Mutating a minibinder against an SMI1/KNR4 family protein

The starting design was an 82-residue minibinder that lay with its first and third helices against an SMI1/KNR4 family protein from Bacillota. All structures and binding effects described here were computed, not measured.

Target sequence: MNSLHLEEGLKDSLFSDIDVDLFNCYLNNKYKKNHPIWNMIEDAYFKGFWPCGWEGKYPEGKLVVFKLLKEFSMLNFYDCDKNLSENDFNEVEKKLEVSFPSSFKSHYFKWNGGTPNLSCFVNDNIDYDYIEIRDFIPIKYSKQFEDDPDFTLEGRAINEWELNELPRNLIPFAFDWGGNYLCLEKNSWQIIYYVRDVWSENISREANFKKNSIIIAKSFEEFLNCLEENPDD

Starting binder sequence: SLEYPQSLKDRAYDIADRIAAGEVDEEEMARHIEELEDILDELEEIIETSTSKVERARAMRAFKVTAFILDIAEDVYEDLRQ

Here is the predicted structure of the unmutated complex.
Amino acid sequence: MNSLHLEEGLKDSLFSDIDVDLFNCYLNNKYKKNHPIWNMIEDAYFKGFWPCGWEGKYPEGKLVVFKLLKEFSMLNFYDCDKNLSENDFNEVEKKLEVSFPSSFKSHYFKWNGGTPNLSCFVNDNIDYDYIEIRDFIPIKYSKQFEDDPDFTLEGRAINEWELNELPRNLIPFAFDWGGNYLCLEKNSWQIIYYVRDVWSENISREANFKKNSIIIAKSFEEFLNCLEENPDD
Amino acid sequence: SLEYPQSLKDRAYDIADRIAAGEVDEEEMARHIEELEDILDELEEIIETSTSKVERARAMRAFKVTAFILDIAEDVYEDLRQ
């Protein structure tokens, strides 16, 4: 349980027993059990980033929250799959016959799949108010689907290509709540929003593929920089 | 501008850092609370009036962060007054 684990860490660091109880109560009243802040607090605990030097002026529980405040507002991912080794990534690059951009690899080495805390892609230059990301698709491992290879990034890409459901130059790495894909474009590494729920029966498959492909960012790094908190939360 | 909500958030973080450093008396805490309330008012105005989706989204995130800092500052202020 997140609160029990957090309580032990706070008690061992810099806080009195009273402050730990108040801190847990405050956090549990403020944040749901599945909120990404709990992963950030646990990570800070294991890395030893607990505050020091606040010699009794304020309840130490509130001090830990101050120190973690900046971290909870940064892009983070929860429910990620197993970490990737360099060999794991090389196998996927070989299977897909690509050499991914360094920004994409650096991201997936840190977070394999998962759900972003900043779930809404926002850009003033597209006709969408926002695109709400449900999940990033994990490489090699997929615990949500019992490690079924068809629900990995590479397995999903190959399956969609073999079924002619996705252009072969697009590699899906995330999806929205409507089943539309966020993709890398193999030739440019631009980010494509592929809208699959608006198929037109009166035009060719290639015409649908072109019509349904929307460029939303010039690179994976730019894409990540456009992620914001859901405005309805 | 698109950087304005971030600058307001940065001011709120600076206040949080000063509170966290300690040695904040009742008068200084009252001034911090007033500044945090002013920041929230500015962020709310951006949320309600901006024509930029990005500016509104950033302002909403800054608002949540600033409101969180204010809530803590008010608890500390109440403790100092006892």
């Amino acid at each position: 349980m997140n609160s029990l684990h957090l309580e032990e860490g706070l008690k061992d660091s810099l806080f009195s027993d009273i402050d730990v109880d108040l801190f847990n109560c405050y956090l549990n009243n403020k944040y749901k059990k599945n909120h990404p802040i709990w992963n950030m607090i646990e990570d800070a605990y294991f890395k030893g980033f607990w505050p020091c030097g606040w010699e009794g002026k304020y309840p130490e529980g509130k001090l830990v929250v101050f120190k973690l405040l900046k971290e909870f507002s940064m892009l983070n991912f929860y429910d990620c799959d197993k970490n990737l080794s360099e060999n794991d990534f090389n196998e996927v690059e070989k299977k897909l016959e690509v050499s991914f951009p360094s920004s994409f690899k650096s991201h997936y080495f840190k977070w394999n799949g998962g759900t972003p805390n900043l779930s809404c892609f926002v850009n003033d230059n597209i006709d969408y108010d926002y695109i709400e990301i449900r999940d990033f698709i994990p490489i090699k491992y997929s615990k949500q689907f019992e490690d079924d290879p068809d629900f990995t990034l590479e397995g999903r890409a190959i399956n969609e290509w073999e079924l002619n459901e996705l252009p072969r130059n697009l590699i899906p790495f995330a999806f929205d709540w409507g089943g539309n894909y966020l993709c890398l474009e193999k030739n440019s590494w631009q980010i494509i929003y592929y809208v699959r729920d608006v198929w037109s029966e009166n035009i060719s498959r290639e015409a649908n593929f072109k019509k349904n492909s929307i460029i939303i960012a010039k690179s994976f790094e730019e894409f990540l920089n456009c992620l914001e908190e859901n405005p309805d939360d | 501008s698109l950087e304005y909500p971030q600058s307001l958030k940065d001011r709120a973080y600076d206040i949080a850092d000063r509170i966290a450093a300690g040695e904040v008396d009742e008068e200084e805490m009252a001034r911090h609370i007033e500044e945090l309330e002013d920041i929230l008012d500015e962020l709310e105005e951006i949320i309600e009036t901006s024509t930029s989706k990005v500016e509104r989204a950033r302002a909403m995130r800054a608002f949540k962060v600033t409101a969180f800092i204010l809530d803590i500052a008010e608890d500390v202020y109440e403790d100092l007054r006892q």

Binder residues Y13, A16, F68 and I72 covered a largely hydrophobic helical patch around target V65, F66 and L69. Near the start of the binder's third helix, K53 and V54 met the target loop around D124, while binder R58 and R61 formed salt bridges with target E228. This design was the first baseline, the running best on which each trial was made and against which it was judged.

Trial 1 combined Y to W at position 13 with R to N at position 58, and predicted affinity decreased. Binder Y13 had rested on target L69 and K70, and R58 had paired with target E228. The mutant could not be placed reliably, so its contacts offered no explanation.

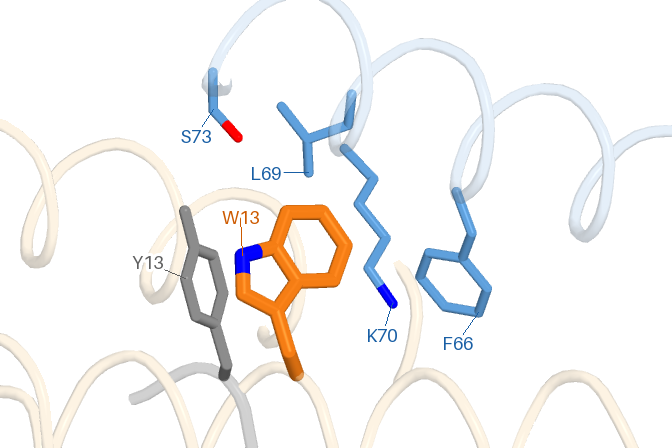
Y to W at position 13 near target L69, K70 and S73, with the old side chain gray, the new one orange and target residues blue. Only one of the repeated predictions is pictured each time, with dashes for its possible hydrogen bonds; only those that persist from model to model count as bonds in the text.

Trial 2 made K to N at position 53 and R to V at position 58. By the model, the design was less likely to bind. The lysine had hydrogen-bonded to the backbone of target N123, I126 and Y128. No dependable pose emerged, though short, neutral replacements probably could not reproduce those bonds or the arginine's salt bridge.

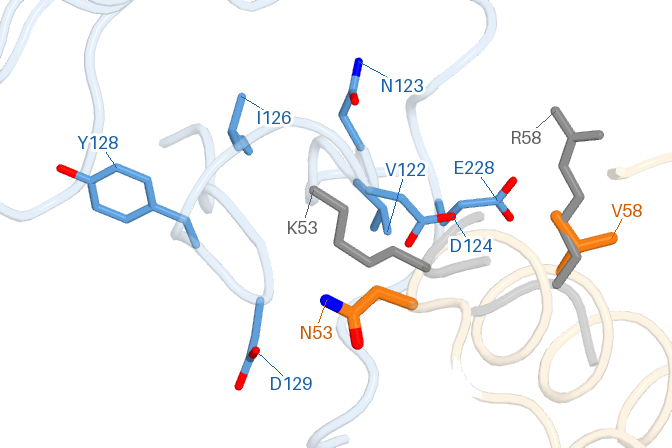
K to N at position 53 and R to V at position 58, near target N123, I126, Y128 and E228.

In trial 3, Y to F at position 13 increased predicted affinity. The ring stayed on target L69 and K70 and now packed against target S73 instead of hydrogen-bonding to it. Binder A20 also reached target L63, and binder V76 reached target K62. The hydroxyl's bond may not have repaid the cost of taking it out of water. This design became the baseline.

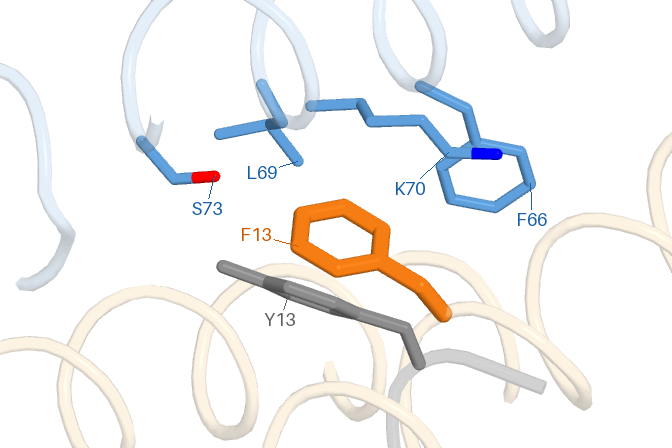
Y to F at position 13, beside target F66, L69, K70 and S73.

Trial 4 paired V to T at position 54 with K to Y at position 64, and predicted affinity fell. Threonine added a hydrogen bond to target D124 but gave up valine's packing on that loop. Tyrosine only grazed target E229, the lysine's salt-bridge partner. Either loss could have been responsible.

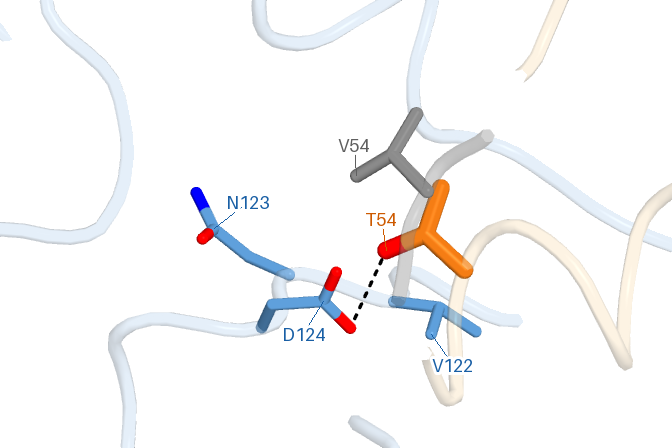
V to T at position 54, beside target V122, N123 and D124.

Trial 5, V to I at position 76 and D to Y at position 79, left predicted affinity about the same. Both old residues had contacted target K62, the aspartate through a salt bridge. Isoleucine instead lay against target Y58 and tyrosine against target K57, apparently an even exchange. Neither was kept.

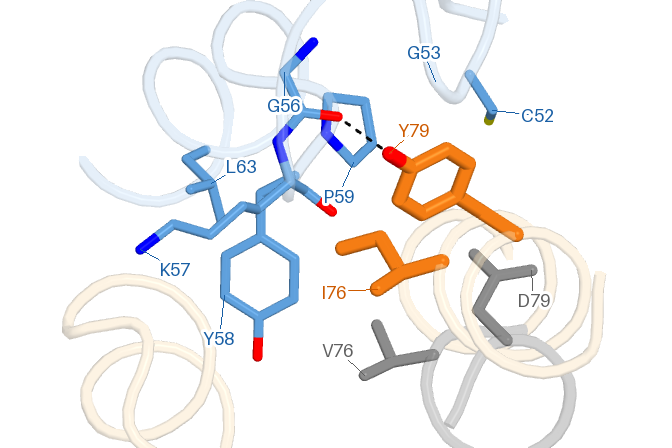
V to I at position 76 and D to Y at position 79, near target K57 and Y58.

Trial 6 introduced R to L at position 61 and D to E at position 75, and the model found binding about as likely as before. Leucine touched target S73 but lacked the arginine's bridge to target E228, while glutamate found target F49. The binder also shifted, which blurred each mutation's part. The baseline stood.

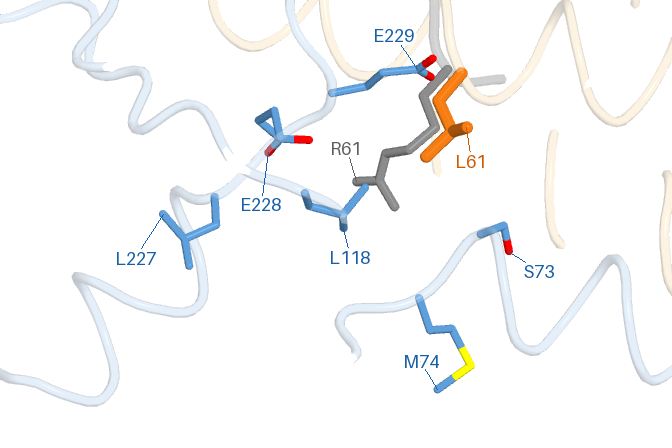
R to L at position 61, among target S73, L118, E228 and E229.

With D to Q at position 17 and R to N at position 58, trial 7 decreased predicted affinity sharply. The mutations removed the charges that had paired with target K70 and E228, respectively, and no trustworthy pose remained. Every replacement of binder R58 had fared poorly, suggesting that it mattered, although it was never changed alone.

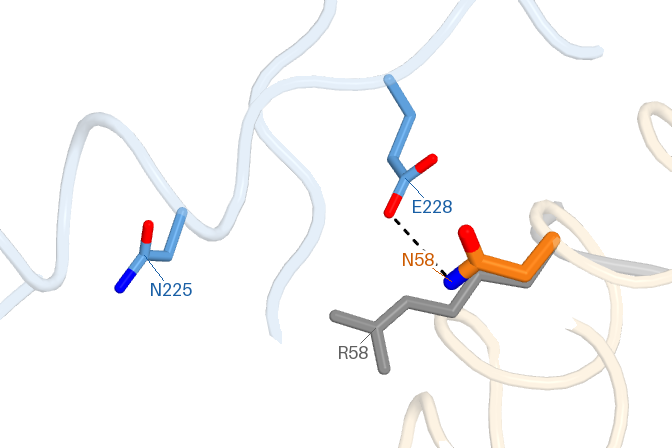
R to N at position 58, near target N225 and E228.

Trial 8 joined V to T at position 54 with A to F at position 57. Predicted affinity was essentially unchanged. Threonine again lost valine's packing, while phenylalanine spread over target C120, V122, Y130, E228 and P231, where alanine had met only E228. A gain may have offset a loss, and neither mutation was carried forward.

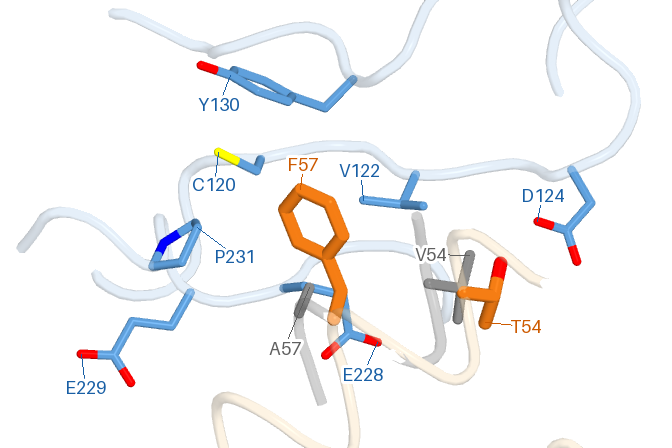
A to F at position 57 and V to T at position 54, near target V122, D124, Y130 and P231.

Trial 9 made L to H at position 2 and F to Y at position 13, leaving the design less likely to bind, by the model. Histidine gained a hydrogen bond to target D124. Tyrosine recovered its bond to target S73 but lost contact with target L69. As in trial 3, the site seemed to prefer the plain ring.

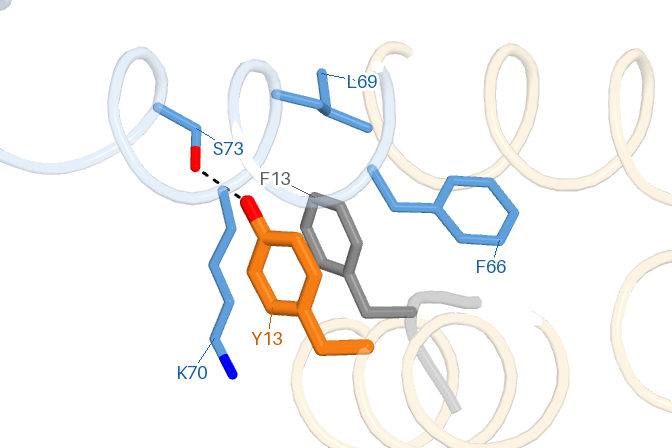
F to Y at position 13, beside target L69, K70 and S73.

In trial 10, K to P at position 53 decreased predicted affinity. Lysine had bonded to the target loop's backbone through its side chain, and to target D124 through its own backbone. Proline, which has neither an ammonium group nor a backbone NH to donate, merely brushed the loop. Those missing bonds were the likely cause.

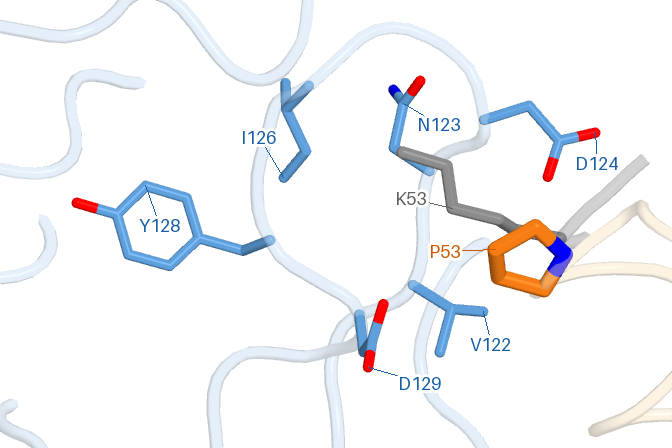
K to P at position 53, by target N123, D124, I126 and Y128.

Trial 11 tested A to L at position 57, and predicted affinity went down. Leucine reached target V122 and P231 in place of E228, but binder K53 came away from target D129 and binder M60 from target P231. Size alone was an unlikely cause, since phenylalanine had been tolerated in trial 8. Leucine's branched shape may have fitted poorly beside binder V54.

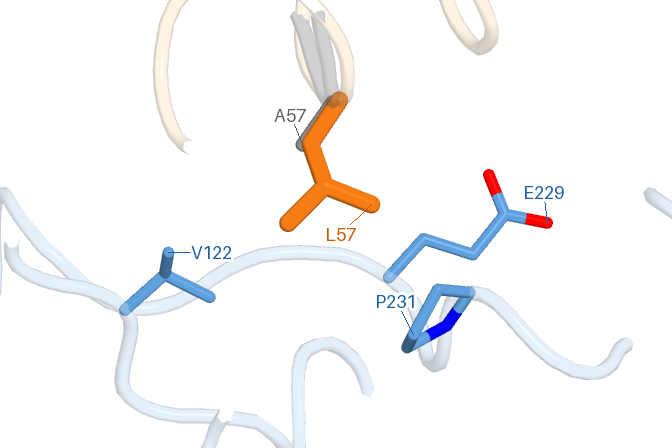
A to L at position 57 near target V122, E229 and P231, with the old binder laid onto the new pose.

Trial 12 combined K to H at position 9 with I to W at position 72. The model rated binding less likely. Position 9 stayed at the margin of the interface. Isoleucine had sat on target V65 and F66, whereas tryptophan met target P51 and K62; the binder moved, and its I19 left target F66. The bulky ring probably did not fit the isoleucine's space.

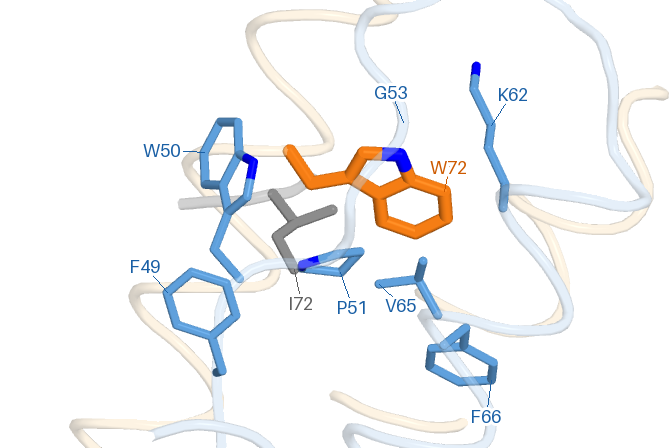
I to W at position 72, among target P51, K62, V65 and F66.

Trial 13 combined V to L at position 65 with A to D at position 67, and predicted affinity increased. Valine had scarcely reached target S73, but the longer leucine settled against both S73 and L69. Aspartate formed a salt bridge with target K30, where alanine had made no lasting contact. Binder F68 also gained packing on target Y26 and K30, and binder I72 on target Y26. Either mutation or both could have helped, and both entered the baseline.

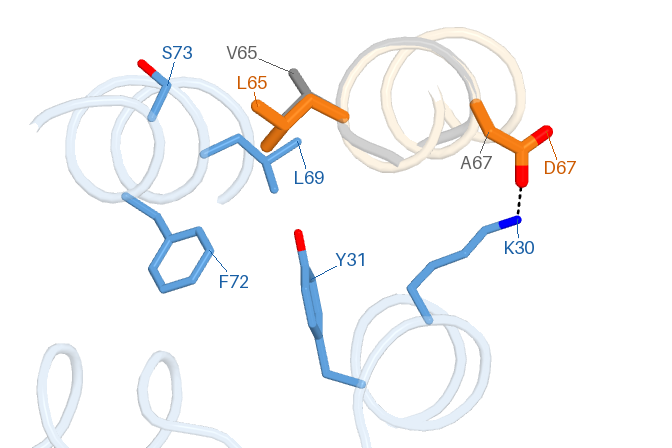
V to L at position 65 and A to D at position 67 near target K30, L69 and S73, with the old binder laid onto the new pose.

In trial 14, V to E at position 24 and K to R at position 64 lowered predicted affinity. Position 24 had no steady contact in either form. Arginine kept the bridge to target E229 but lost the lysine's hydrogen bond to the backbone of target D233, and binder D67 parted from target K30. Preserving a charge did not guarantee the same contacts.

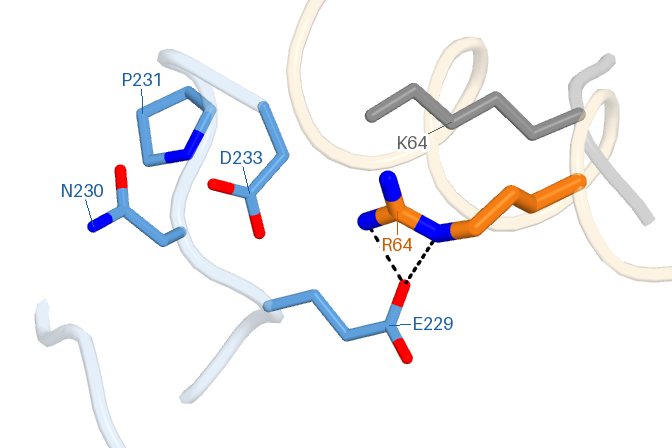
K to R at position 64, near target E229 and D233.

Trial 15 made V to G at position 54 and F to W at position 68, and the design was far less likely to bind, by the model. Glycine retained the backbone bond to target D124 but had no side chain to pack. Tryptophan touched target Y31 and L69, giving up phenylalanine's contacts with target Y26, L27, K30 and V65, and the salt bridge from binder D67 broke. Losing packing in separate regions plausibly explained the size of the drop.

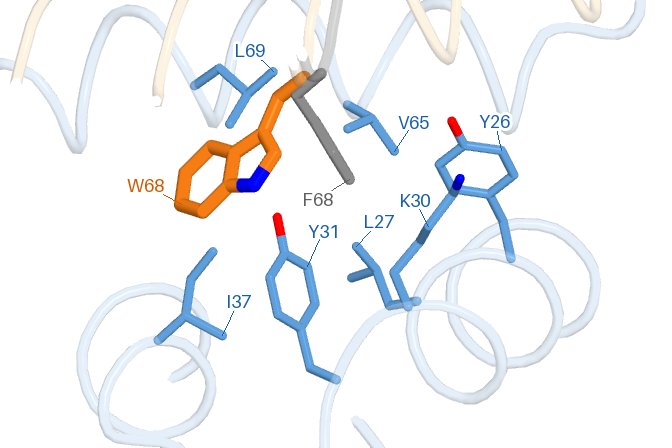
F to W at position 68, among target Y26, L27, K30, Y31, V65 and L69.

Trial 16 made E to D at position 23 and V to L at position 54, and the model judged the design more likely to bind. Position 23 remained without a steady contact. Leucine kept the backbone bond to target D124 and the packing on target V122, and traded packing on target N123 and D124 for C226 and E228. Binder R58 also packed against target E228. The contacts with target D129 and P231 lost in trial 11 disappeared here too, so they seemed dispensable. Leucine was the likelier contributor, though it was not tested alone, and both mutations joined the baseline.

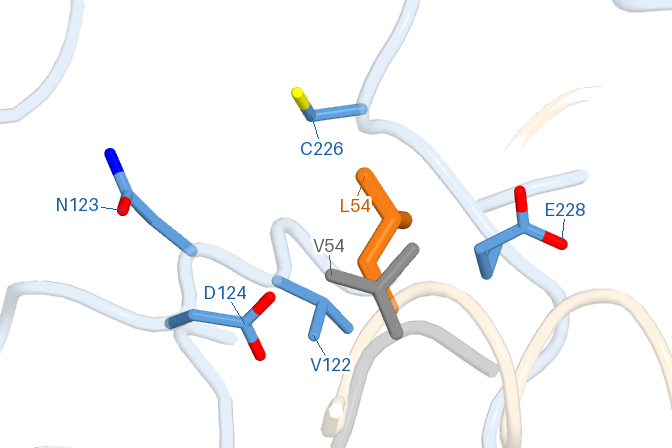
V to L at position 54, beside target V122, D124, C226 and E228.

Trial 17 paired A to Y at position 16 with L to R at position 80, and predicted affinity decreased. Position 80 made no stable contact before or after. Tyrosine kept alanine's contact with target F66 and added hydrogen bonds to the backbone of target L63 and K67. However, binder F13 moved from target L69 and S73 to F66, which binder I19 no longer touched. The large ring may have gained its contacts at its neighbors' expense.

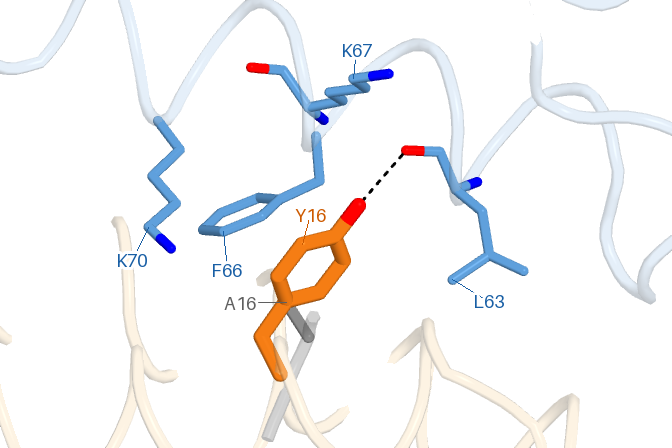
A to Y at position 16, near target L63, F66, K67 and K70.

The best design was the baseline from trial 16, carrying F13, D23, L54, L65 and D67. Its predicted affinity was far higher than that of the starting design, and its interface was modelled with confidence.

Final binder sequence: SLEYPQSLKDRAFDIADRIAAGDVDEEEMARHIEELEDILDELEEIIETSTSKLERARAMRAFKLTDFILDIAEDVYEDLRQ

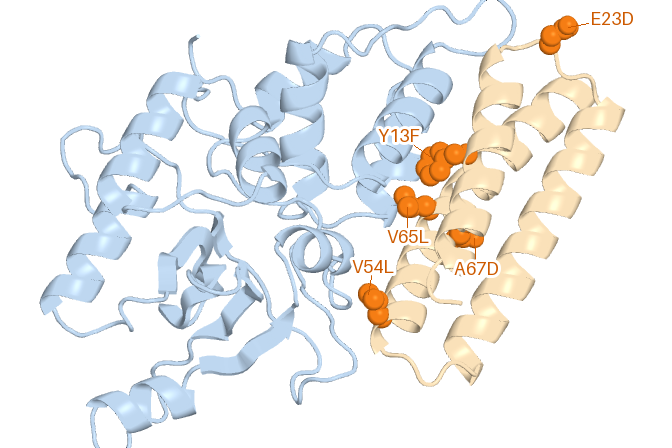
The whole final complex, with the target pale blue, the binder pale orange and side chains that differ from the start as orange spheres.

On the target's helical patch, the predictions favored closely fitting hydrophobic binder residues: phenylalanine at 13 and 68, isoleucine at 72 and a small alanine at 16, along with leucine at 65, which came together with an aspartate at 67 facing target K30. At the target's loops, they favored lysine at binder position 53 for backbone hydrogen bonds and leucine at 54 for packing. They also favored keeping complementary charges, with binder D17, R58 and K64 opposite target K70, E228 and E229, though that evidence came from paired mutations. They disfavored proline at 53 and leucine at 57 and, less cleanly, glycine at 54, tyrosine at 16 and tryptophan at 13, 68 or 72. Extra bulk or an extra hydrogen bond was generally no predicted advantage when it displaced packing on the helical patch.